The site on Peptidase S1 considered here is built mostly from loops, where nonpolar side chains lie among serines, charged groups and backbone atoms available for hydrogen bonding. The chemical problem is to cover the greasy parts while giving a partner to any polar group that loses its water. All structures and binding effects described here are predicted by computation, and none is measured.

The target sequence is: MGRTAGGSTAAAQSGPDWSRPARYGDISLSSGFRSDPRRVSVVSGGRNRASDTASGCRGWVATAPDVQLTYQAGSVLPLILSVDSTSDTTLLVNDPNGRWHCDDDGGNDGLNPALTFSEPLSGVYDIWIGSYRQGENAQATLSISELYSE

The starting binder, a helical miniprotein of 72 residues, is: QEFSKEQKKEILKIIKEIYEGLKKSPNSPNAKEVDFSEAKTEEELLELFKEHYPDFPDLYKNLKFKIEKIKQ

Structure prediction before any mutation:
Amino acid sequence: MGRTAGGSTAAAQSGPDWSRPARYGDISLSSGFRSDPRRVSVVSGGRNRASDTASGCRGWVATAPDVQLTYQAGSVLPLILSVDSTSDTTLLVNDPNGRWHCDDDGGNDGLNPALTFSEPLSGVYDIWIGSYRQGENAQATLSISELYSE
Amino acid sequence: QEFSKEQKKEILKIIKEIYEGLKKSPNSPNAKEVDFSEAKTEEELLELFKEHYPDFPDLYKNLKFKIEKIKQ
Repeated sequence: MGRTAGGSTAAAQSGPDWSRPARYGDISLSSGFRSDPRRVSVVSGGRNRASDTASGCRGWVATAPDVQLTYQAGSVLPLILSVDSTSDTTLLVNDPNGRWHCDDDGGNDGLNPALTFSEPLSGVYDIWIGSYRQGENAQATLSISELYSE
Repeated sequence: QEFSKEQKKEILKIIKEIYEGLKKSPNSPNAKEVDFSEAKTEEELLELFKEHYPDFPDLYKNLKFKIEKIKQ
């Protein structure tokens, strides 16, 4: 059972809310897409502490997702989400089955955050680009790729 | 340790799809198709992949993951 855009099973509004429209737009891609990577310019951060929603995740994210990706997976290529920024950022994702994933490598040692789905589900991925520090908002680029991480 | 015929066929199909992805990307304009048919083991195949595609560590990891799933 998948989830729909706008979220049919959204939790009470106390943090990142995948049922809200994405702030920087919706993207639809099928495996093998040309112009890989697809890039989206965003501003990181928000008022919600990611660890309150997903244990072990760090950073501060908006309530609405930054980007919503509708993805049709193939059987071979991975889905790789990564963030490029000169500031410390984090990456928080809700996958088509409603599971939370996160990475914060960029916050600890300057590495860009990245999430690789080796067997990606088809469906809707809601994506937040967070800030490592509370109150920080920085220019960042989300990269959606089947070939590279940033 | 050597791939079975069925395993090899599946692995070569995976590698072809990886190459088709690289060929379509503006970030890999010089990607060339490489013949992997002579590699008999996972080690030989991954070494050949790294030799010809050294700038694609994410694809190397994914290929390794797929091979290990096939060998299960």

Each design is made from the best one so far, called the parent, and compared with it. The first carries I18V/L59F. In the parent, Ile18 on binder helix 1 grazes target Val76 and Leu77, while Leu59 on helix 3 rests against target Leu147. The predicted binding outcome, relative to the parent, is a large loss. The variant cannot be placed on the target with confidence, so there are no new contacts to read. A rigid phenyl ring may fit poorly beside Leu147, or the shorter valine may leave a gap, but the two effects cannot be separated. Neither mutation is kept.

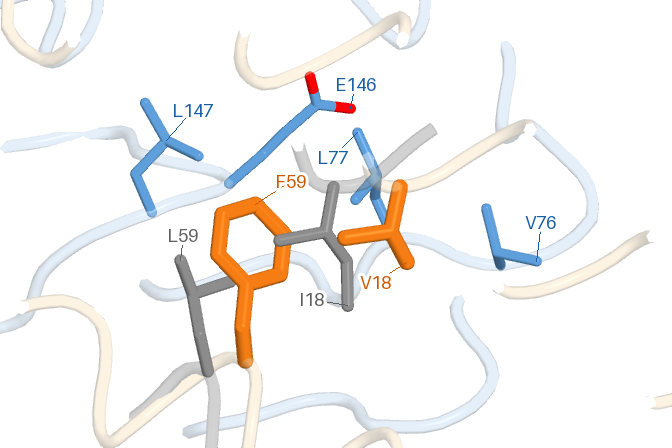
Binder mutations L59F and I18V with target Val76, Leu77, Glu146 and Leu147; old side chains are gray, new ones orange and target residues blue. Dashes in these pictures mark polar contacts in a single prediction; the discussion ignores those that don't recur across predictions.

D58G removes a helix 3 side chain that lies against target Ile80 and Ser149 and hydrogen bonds to both the backbone and side chain of that serine. The variant's modelled engagement with the target likely fades sharply. No reliable bound arrangement emerges. Losing the bonds to Ser149 is a plausible cause, although glycine can also loosen a helix. Asp58 stays.

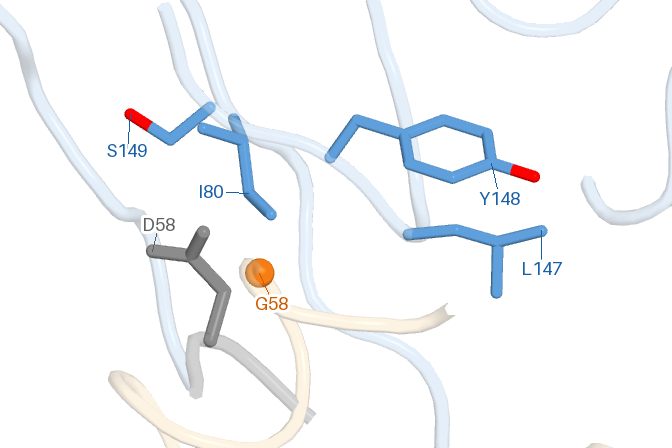
Binder mutation D58G with target Ile80, Leu147, Tyr148 and Ser149.

E17M/N27S/K66A alters three parts of the binder. Glu17 on helix 1 touches target Val76, Asn27 in the following loop touches target Tyr148, and Lys66 on helix 3 lies against Val76 while hydrogen bonding to the backbone of target Ser75. With these mutations, the computed complex seems far more loosely bound, and its geometry is uncertain. Alanine cannot replace the lysine's reach or its side-chain hydrogen bonding, which may matter, but the other mutations could share the blame. The parent is unchanged.

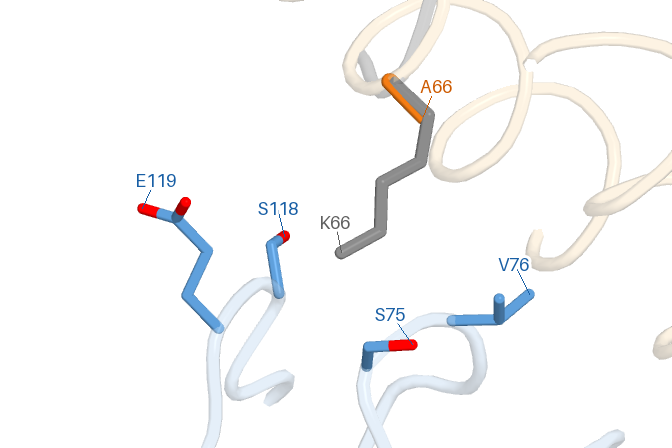
Binder mutation K66A, with the variant laid onto the parent's pose, near target Ser75, Val76, Ser118 and Glu119.

I18M/K24Q/L59Y replaces the binder isoleucine that skims target Val76 and Leu77, the helix 1 lysine that leans on target Arg34, and the leucine that meets target Leu147. Against the parent, the predicted result for binding is a large loss. The model finds no dependable placement, and the design is dropped. Both designs with an aromatic residue at binder position 59 fare badly, which suggests limited room there, though both also change position 18.

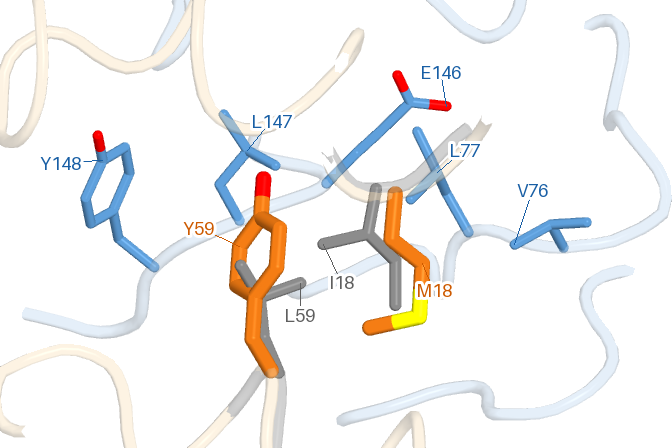
Binder mutations L59Y and I18M, superimposed on the parent's pose, with target Val76, Leu77, Glu146, Leu147 and Tyr148.

In K24E/P26I/F65M, the binder residues replaced are Lys24, next to target Arg34; loop residue Pro26, which brushes target Ser35 and Asp36; and Phe65 on helix 3, which covers target Ser118 and Glu119. This variant's engagement is predicted to fade. Glu24 forms a salt bridge with Arg34, but Ile26 has no lasting contact and Met65 reaches only Ser118. Some packing is gained at target Val76, Pro78 and Leu147. Meanwhile the binder loop gives up the Ser25 hydrogen bond to the Asp36 backbone, along with the contacts of Asn27 and Ser28 with target Tyr148. Proline may have helped shape that loop, and the new charge pair apparently cannot offset the combined losses. The parent stands.

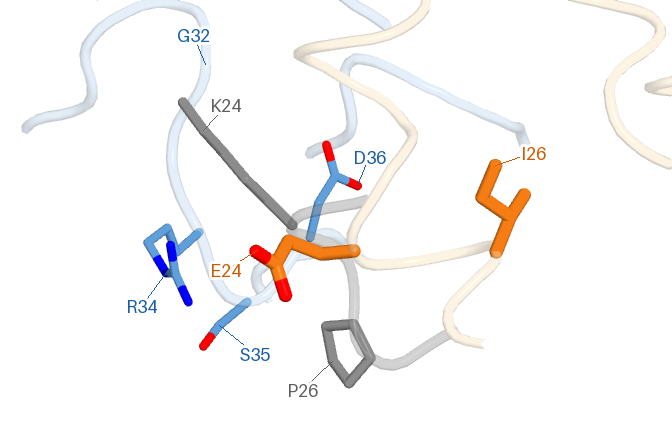
Binder mutations K24E and P26I with target Gly32, Arg34, Ser35 and Asp36.

E17Q/S25A/N27E changes binder Glu17, which touches target Val76; Ser25, which hydrogen bonds to target Tyr148 and the Asp36 backbone; and Asn27, which lies against Tyr148. The modelled complex seems about as tightly bound as before. Gln17 still touches Val76, whereas Ala25 makes only glancing contacts and binder Ser28 loses its bond to Tyr148. Glu27 packs against and hydrogen bonds to that tyrosine, and forms a salt bridge with target Arg39. The new polar contacts may roughly repay the lost ones. These mutations are not carried forward.

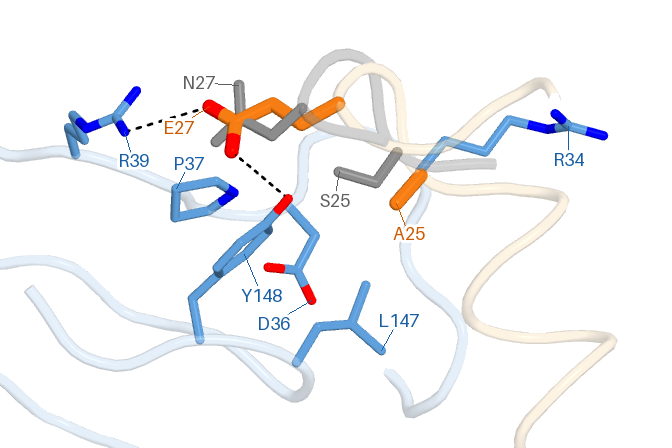
Binder mutations N27E and S25A with target Arg34, Asp36, Pro37, Arg39, Leu147 and Tyr148.

D58A leaves only a methyl group in place of the binder aspartate side chain that touches target Ile80 and bonds to Ser149. Its predicted binding outcome, compared with the parent, is a large loss, with no trustworthy pose. Because alanine suits a helix well, glycine's flexibility is unlikely to be the whole explanation for D58G. The simpler inference from both single mutations is that the carboxylate and its bonds to Ser149 anchor the interface. Asp58 is retained.

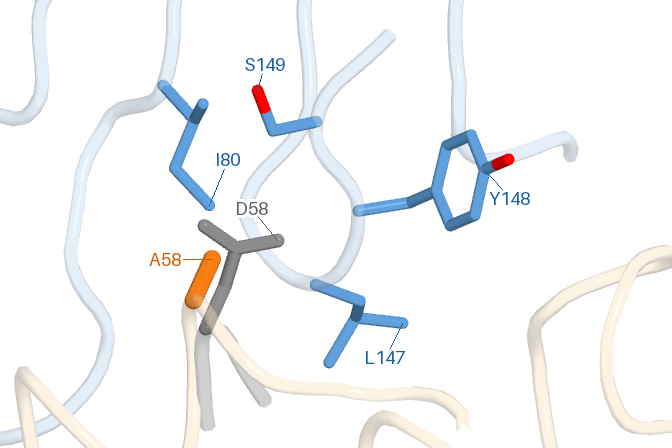
Binder mutation D58A with target Ile80, Leu147, Tyr148 and Ser149.

L22Y/F65N replaces Leu22 on binder helix 1, which contacts target Leu147, and Phe65, which lies over target Ser118 and Glu119. Engagement with the target is expected to fall steeply. No convincing complex is found. Tyrosine may be too bulky beside Leu147, and asparagine may be too small and polar to replace the phenyl ring, but neither is tested alone. Both are discarded.

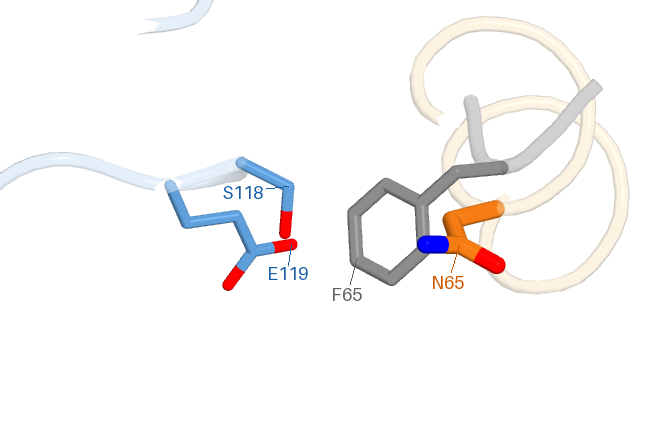
Binder mutation F65N with target Ser118 and Glu119.

G21A adds a methyl group to binder helix 1, where Gly21 makes only faint contact with target Leu147. With this mutation, the predicted complex seems more tightly bound. Ala21 now rests against target Leu77. The methyl probably fills a small nonpolar space, and alanine's preference for helices may also steady the binder. This design becomes the parent.

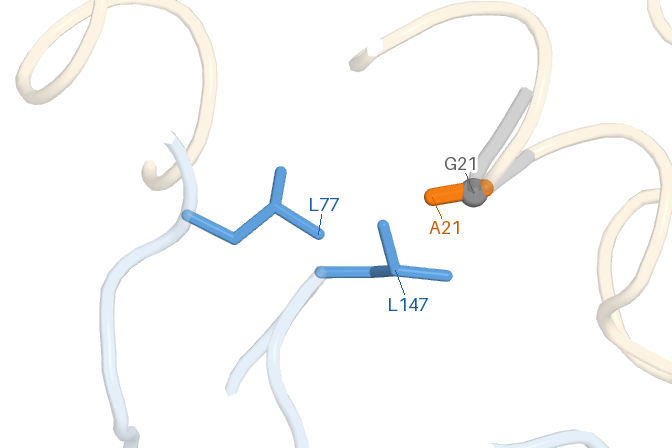
Binder mutation G21A with target Leu77 and Leu147.

A21G/N62D takes that methyl away from target Leu77 and also changes Asn62 on binder helix 3, which hydrogen bonds to the backbone of target Val76 and touches Pro78. Relative to the new parent, the computed outcome for binding is a loss. Gly21 again only grazes target Leu147. Asp62 keeps the Pro78 contact but bonds to target Ser118 instead of Val76, consistent with a carboxylate being unable to donate to a backbone carbonyl. Binder Lys66 trades its Ser75 bond and Val76 packing for bonds to the backbones of Val76 and Ser118. The return to glycine could explain the decline by itself, so the effect of aspartate is unresolved. The parent is kept.

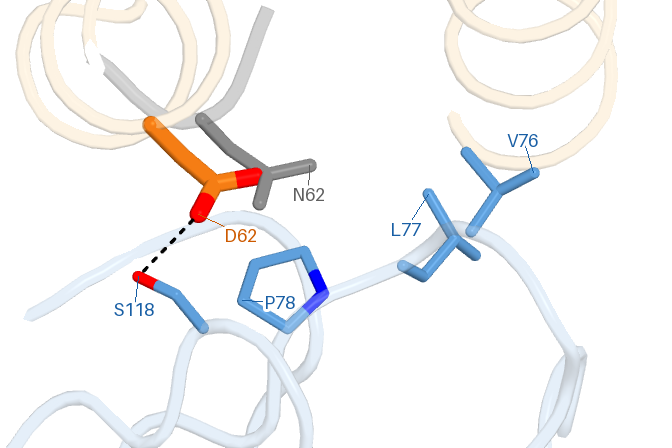
Binder mutation N62D with target Val76, Leu77, Pro78 and Ser118.

F56Y/N62Q adds a hydroxyl to binder loop residue Phe56, which sits against target Tyr148, and lengthens the amide side chain that meets target Val76 and Pro78. In the prediction, this variant's engagement likely intensifies. Gln62 preserves the Val76 backbone bond and the Pro78 contact, and also packs against target Ser118, hydrogen bonding to its backbone and side chain. Tyr56 only skims Tyr148, and binder Pro26 loses contact with target Ser35. The contacts point to glutamine's ability to span two target loops, although no design isolates it. Both mutations pass into the parent.

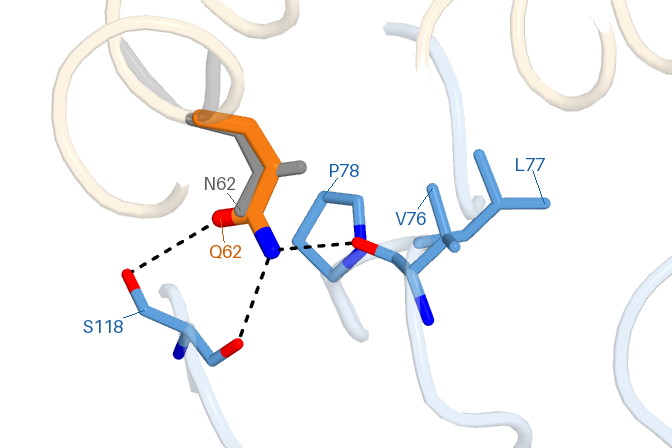
Binder mutation N62Q with target Val76, Leu77, Pro78 and Ser118.

E68K reverses a charge on binder helix 3, at a position with no persistent target contact. The modelled complex seems just as tightly bound. Lys68 finds no steady partner on the target either, which probably explains why its charge matters little. The parent keeps Glu68.

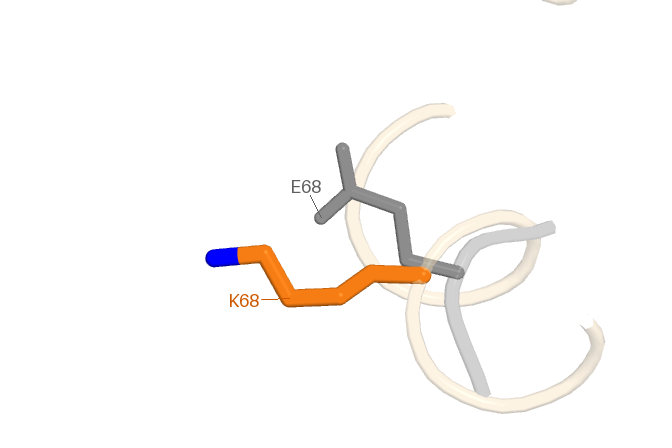
Binder mutation E68K, with no target residue near enough to be drawn.

H52N changes a histidine on binder helix 2 that has no regular contact with the target. The predicted binding outcome against the parent is a wash. Asn52 likewise stays out of the interface, and the fold presumably tolerates either residue. The mutation is not adopted.

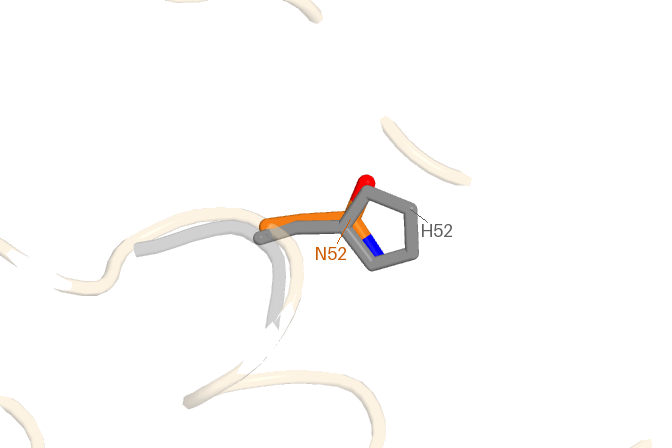
Binder mutation H52N, with no target residue within drawing range.

K5E/I18M/L22I falls entirely on binder helix 1. Lys5 makes no stable target contact, Ile18 lightly touches target Val76 and Leu77, and Leu22 lies against target Leu147. The variant's computed engagement likely strengthens. Met18 settles against Val76, Ile22 only brushes Leu147, and Glu5 remains out of contact. Binder Tyr56 gains a hydrogen bond to target Tyr148, while binder Asp58 loses its packing on that ring and Ser25 its bond to the target Asp36 backbone. Flexible methionine may reach Val76 more easily than branched isoleucine does, but the credit belongs to the set, and all three mutations join the parent. I18M also appears in the poorly rated I18M/K24Q/L59Y design, so that loss probably reflects its companions or the different background.

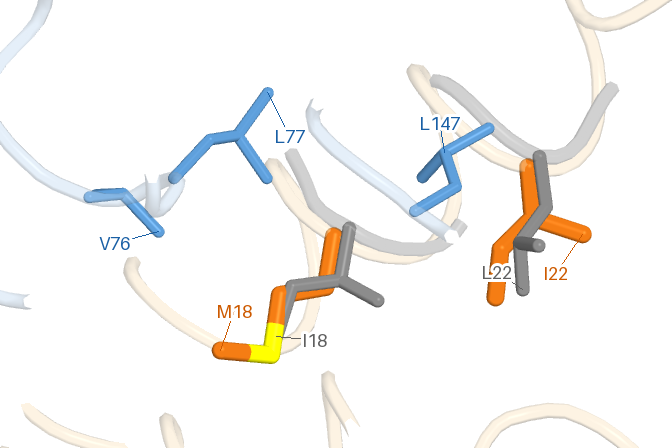
Binder mutations I18M and L22I with target Val76, Leu77 and Leu147.

Q62L puts a hydrocarbon in place of the binder amide that hydrogen bonds to target Val76 and Ser118 and lies against Pro78. With Q62L, the predicted complex seems more loosely bound. Leu62 packs against target Leu77, Pro78 and Ser118, but the glutamine's hydrogen bonds are gone. Binder Lys66 picks up a bond to the Val76 backbone, and Met18 loses its contact with that valine. Nonpolar packing appears to be an inadequate substitute for pairing with the polar groups here. Gln62 stays.

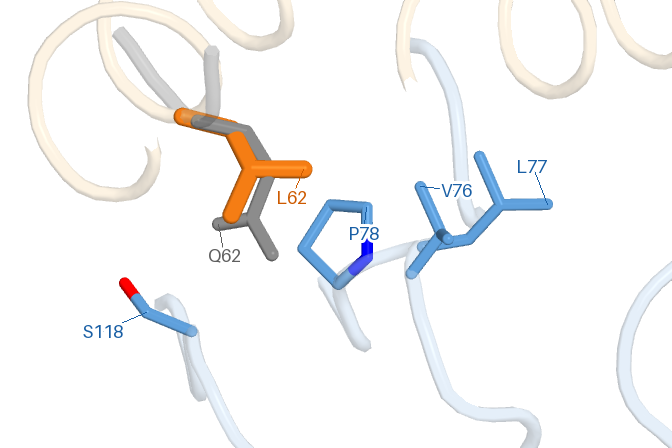
Binder mutation Q62L with target Val76, Leu77, Pro78 and Ser118.

E17P/M18R/Q62R replaces binder Glu17 and Met18, both against target Val76, and the glutamine linking Val76 to target Ser118. Compared with the parent, the expected binding outcome is a large loss. No credible pose is available to show why. Proline may disrupt helix 1, Arg18 would bring charge to a nonpolar contact, and Arg62 may be too long for the glutamine's place. None is kept.

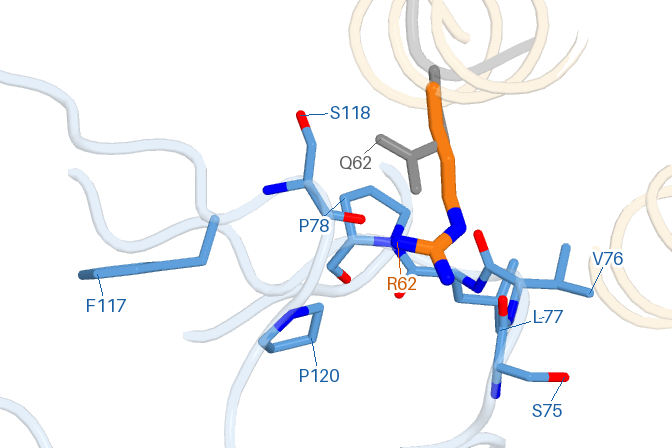
Binder mutation Q62R, overlaid on the parent's pose, with target Ser75, Val76, Leu77, Pro78, Phe117, Ser118 and Pro120.

The best design overall carries K5E/I18M/G21A/L22I/F56Y/N62Q. It is predicted to bind far better than the starting design, and its interface is modelled with confidence. Its sequence is: QEFSEEQKKEILKIIKEMYEAIKKSPNSPNAKEVDFSEAKTEEELLELFKEHYPDYPDLYKQLKFKIEKIKQ

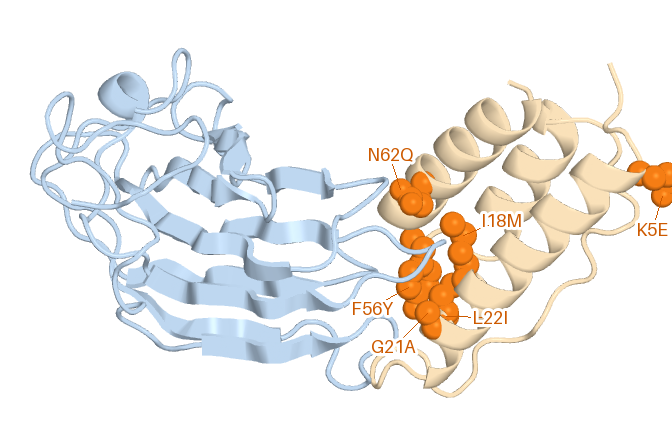
The whole final complex, with the target pale blue, the binder pale orange and the side chains that differ from the start shown as orange spheres.

For this target, the predictions favor well-placed polar side chains on helix 3, surrounded by closely fitting nonpolar ones. Binder position 58 calls for aspartate to bond with target Ser149, and this has the cleanest support, since either glycine or alanine alone causes a large predicted loss. At binder position 62, the favored residue is glutamine, a neutral amide long enough to join the target Val76 backbone to Ser118. Alanine at binder position 21 supplies a small contact with target Leu77 and is the only gain traced to a single mutation.

Around these, the best design encloses target Val76 with Ile14, Glu17, Met18 and Lys66, the last also bonding to the target Ser75 backbone. It sets Leu59 and Tyr56 against target Leu147, offers the hydroxyls of Ser25 and Tyr56 to target Tyr148, and lays Phe65 over target Ser118 and Glu119. The predictions argue against trimming Asp58 or replacing Gln62 with leucine. More tentatively, because the mutations come in groups, they disfavor aromatic rings at binder positions 22 and 59, removing Pro26, Phe65 or Lys66, proline within helix 1, and arginine at 18 or 62. The mutations tried at binder positions 52 and 68, which make no steady target contact, offer no predicted benefit.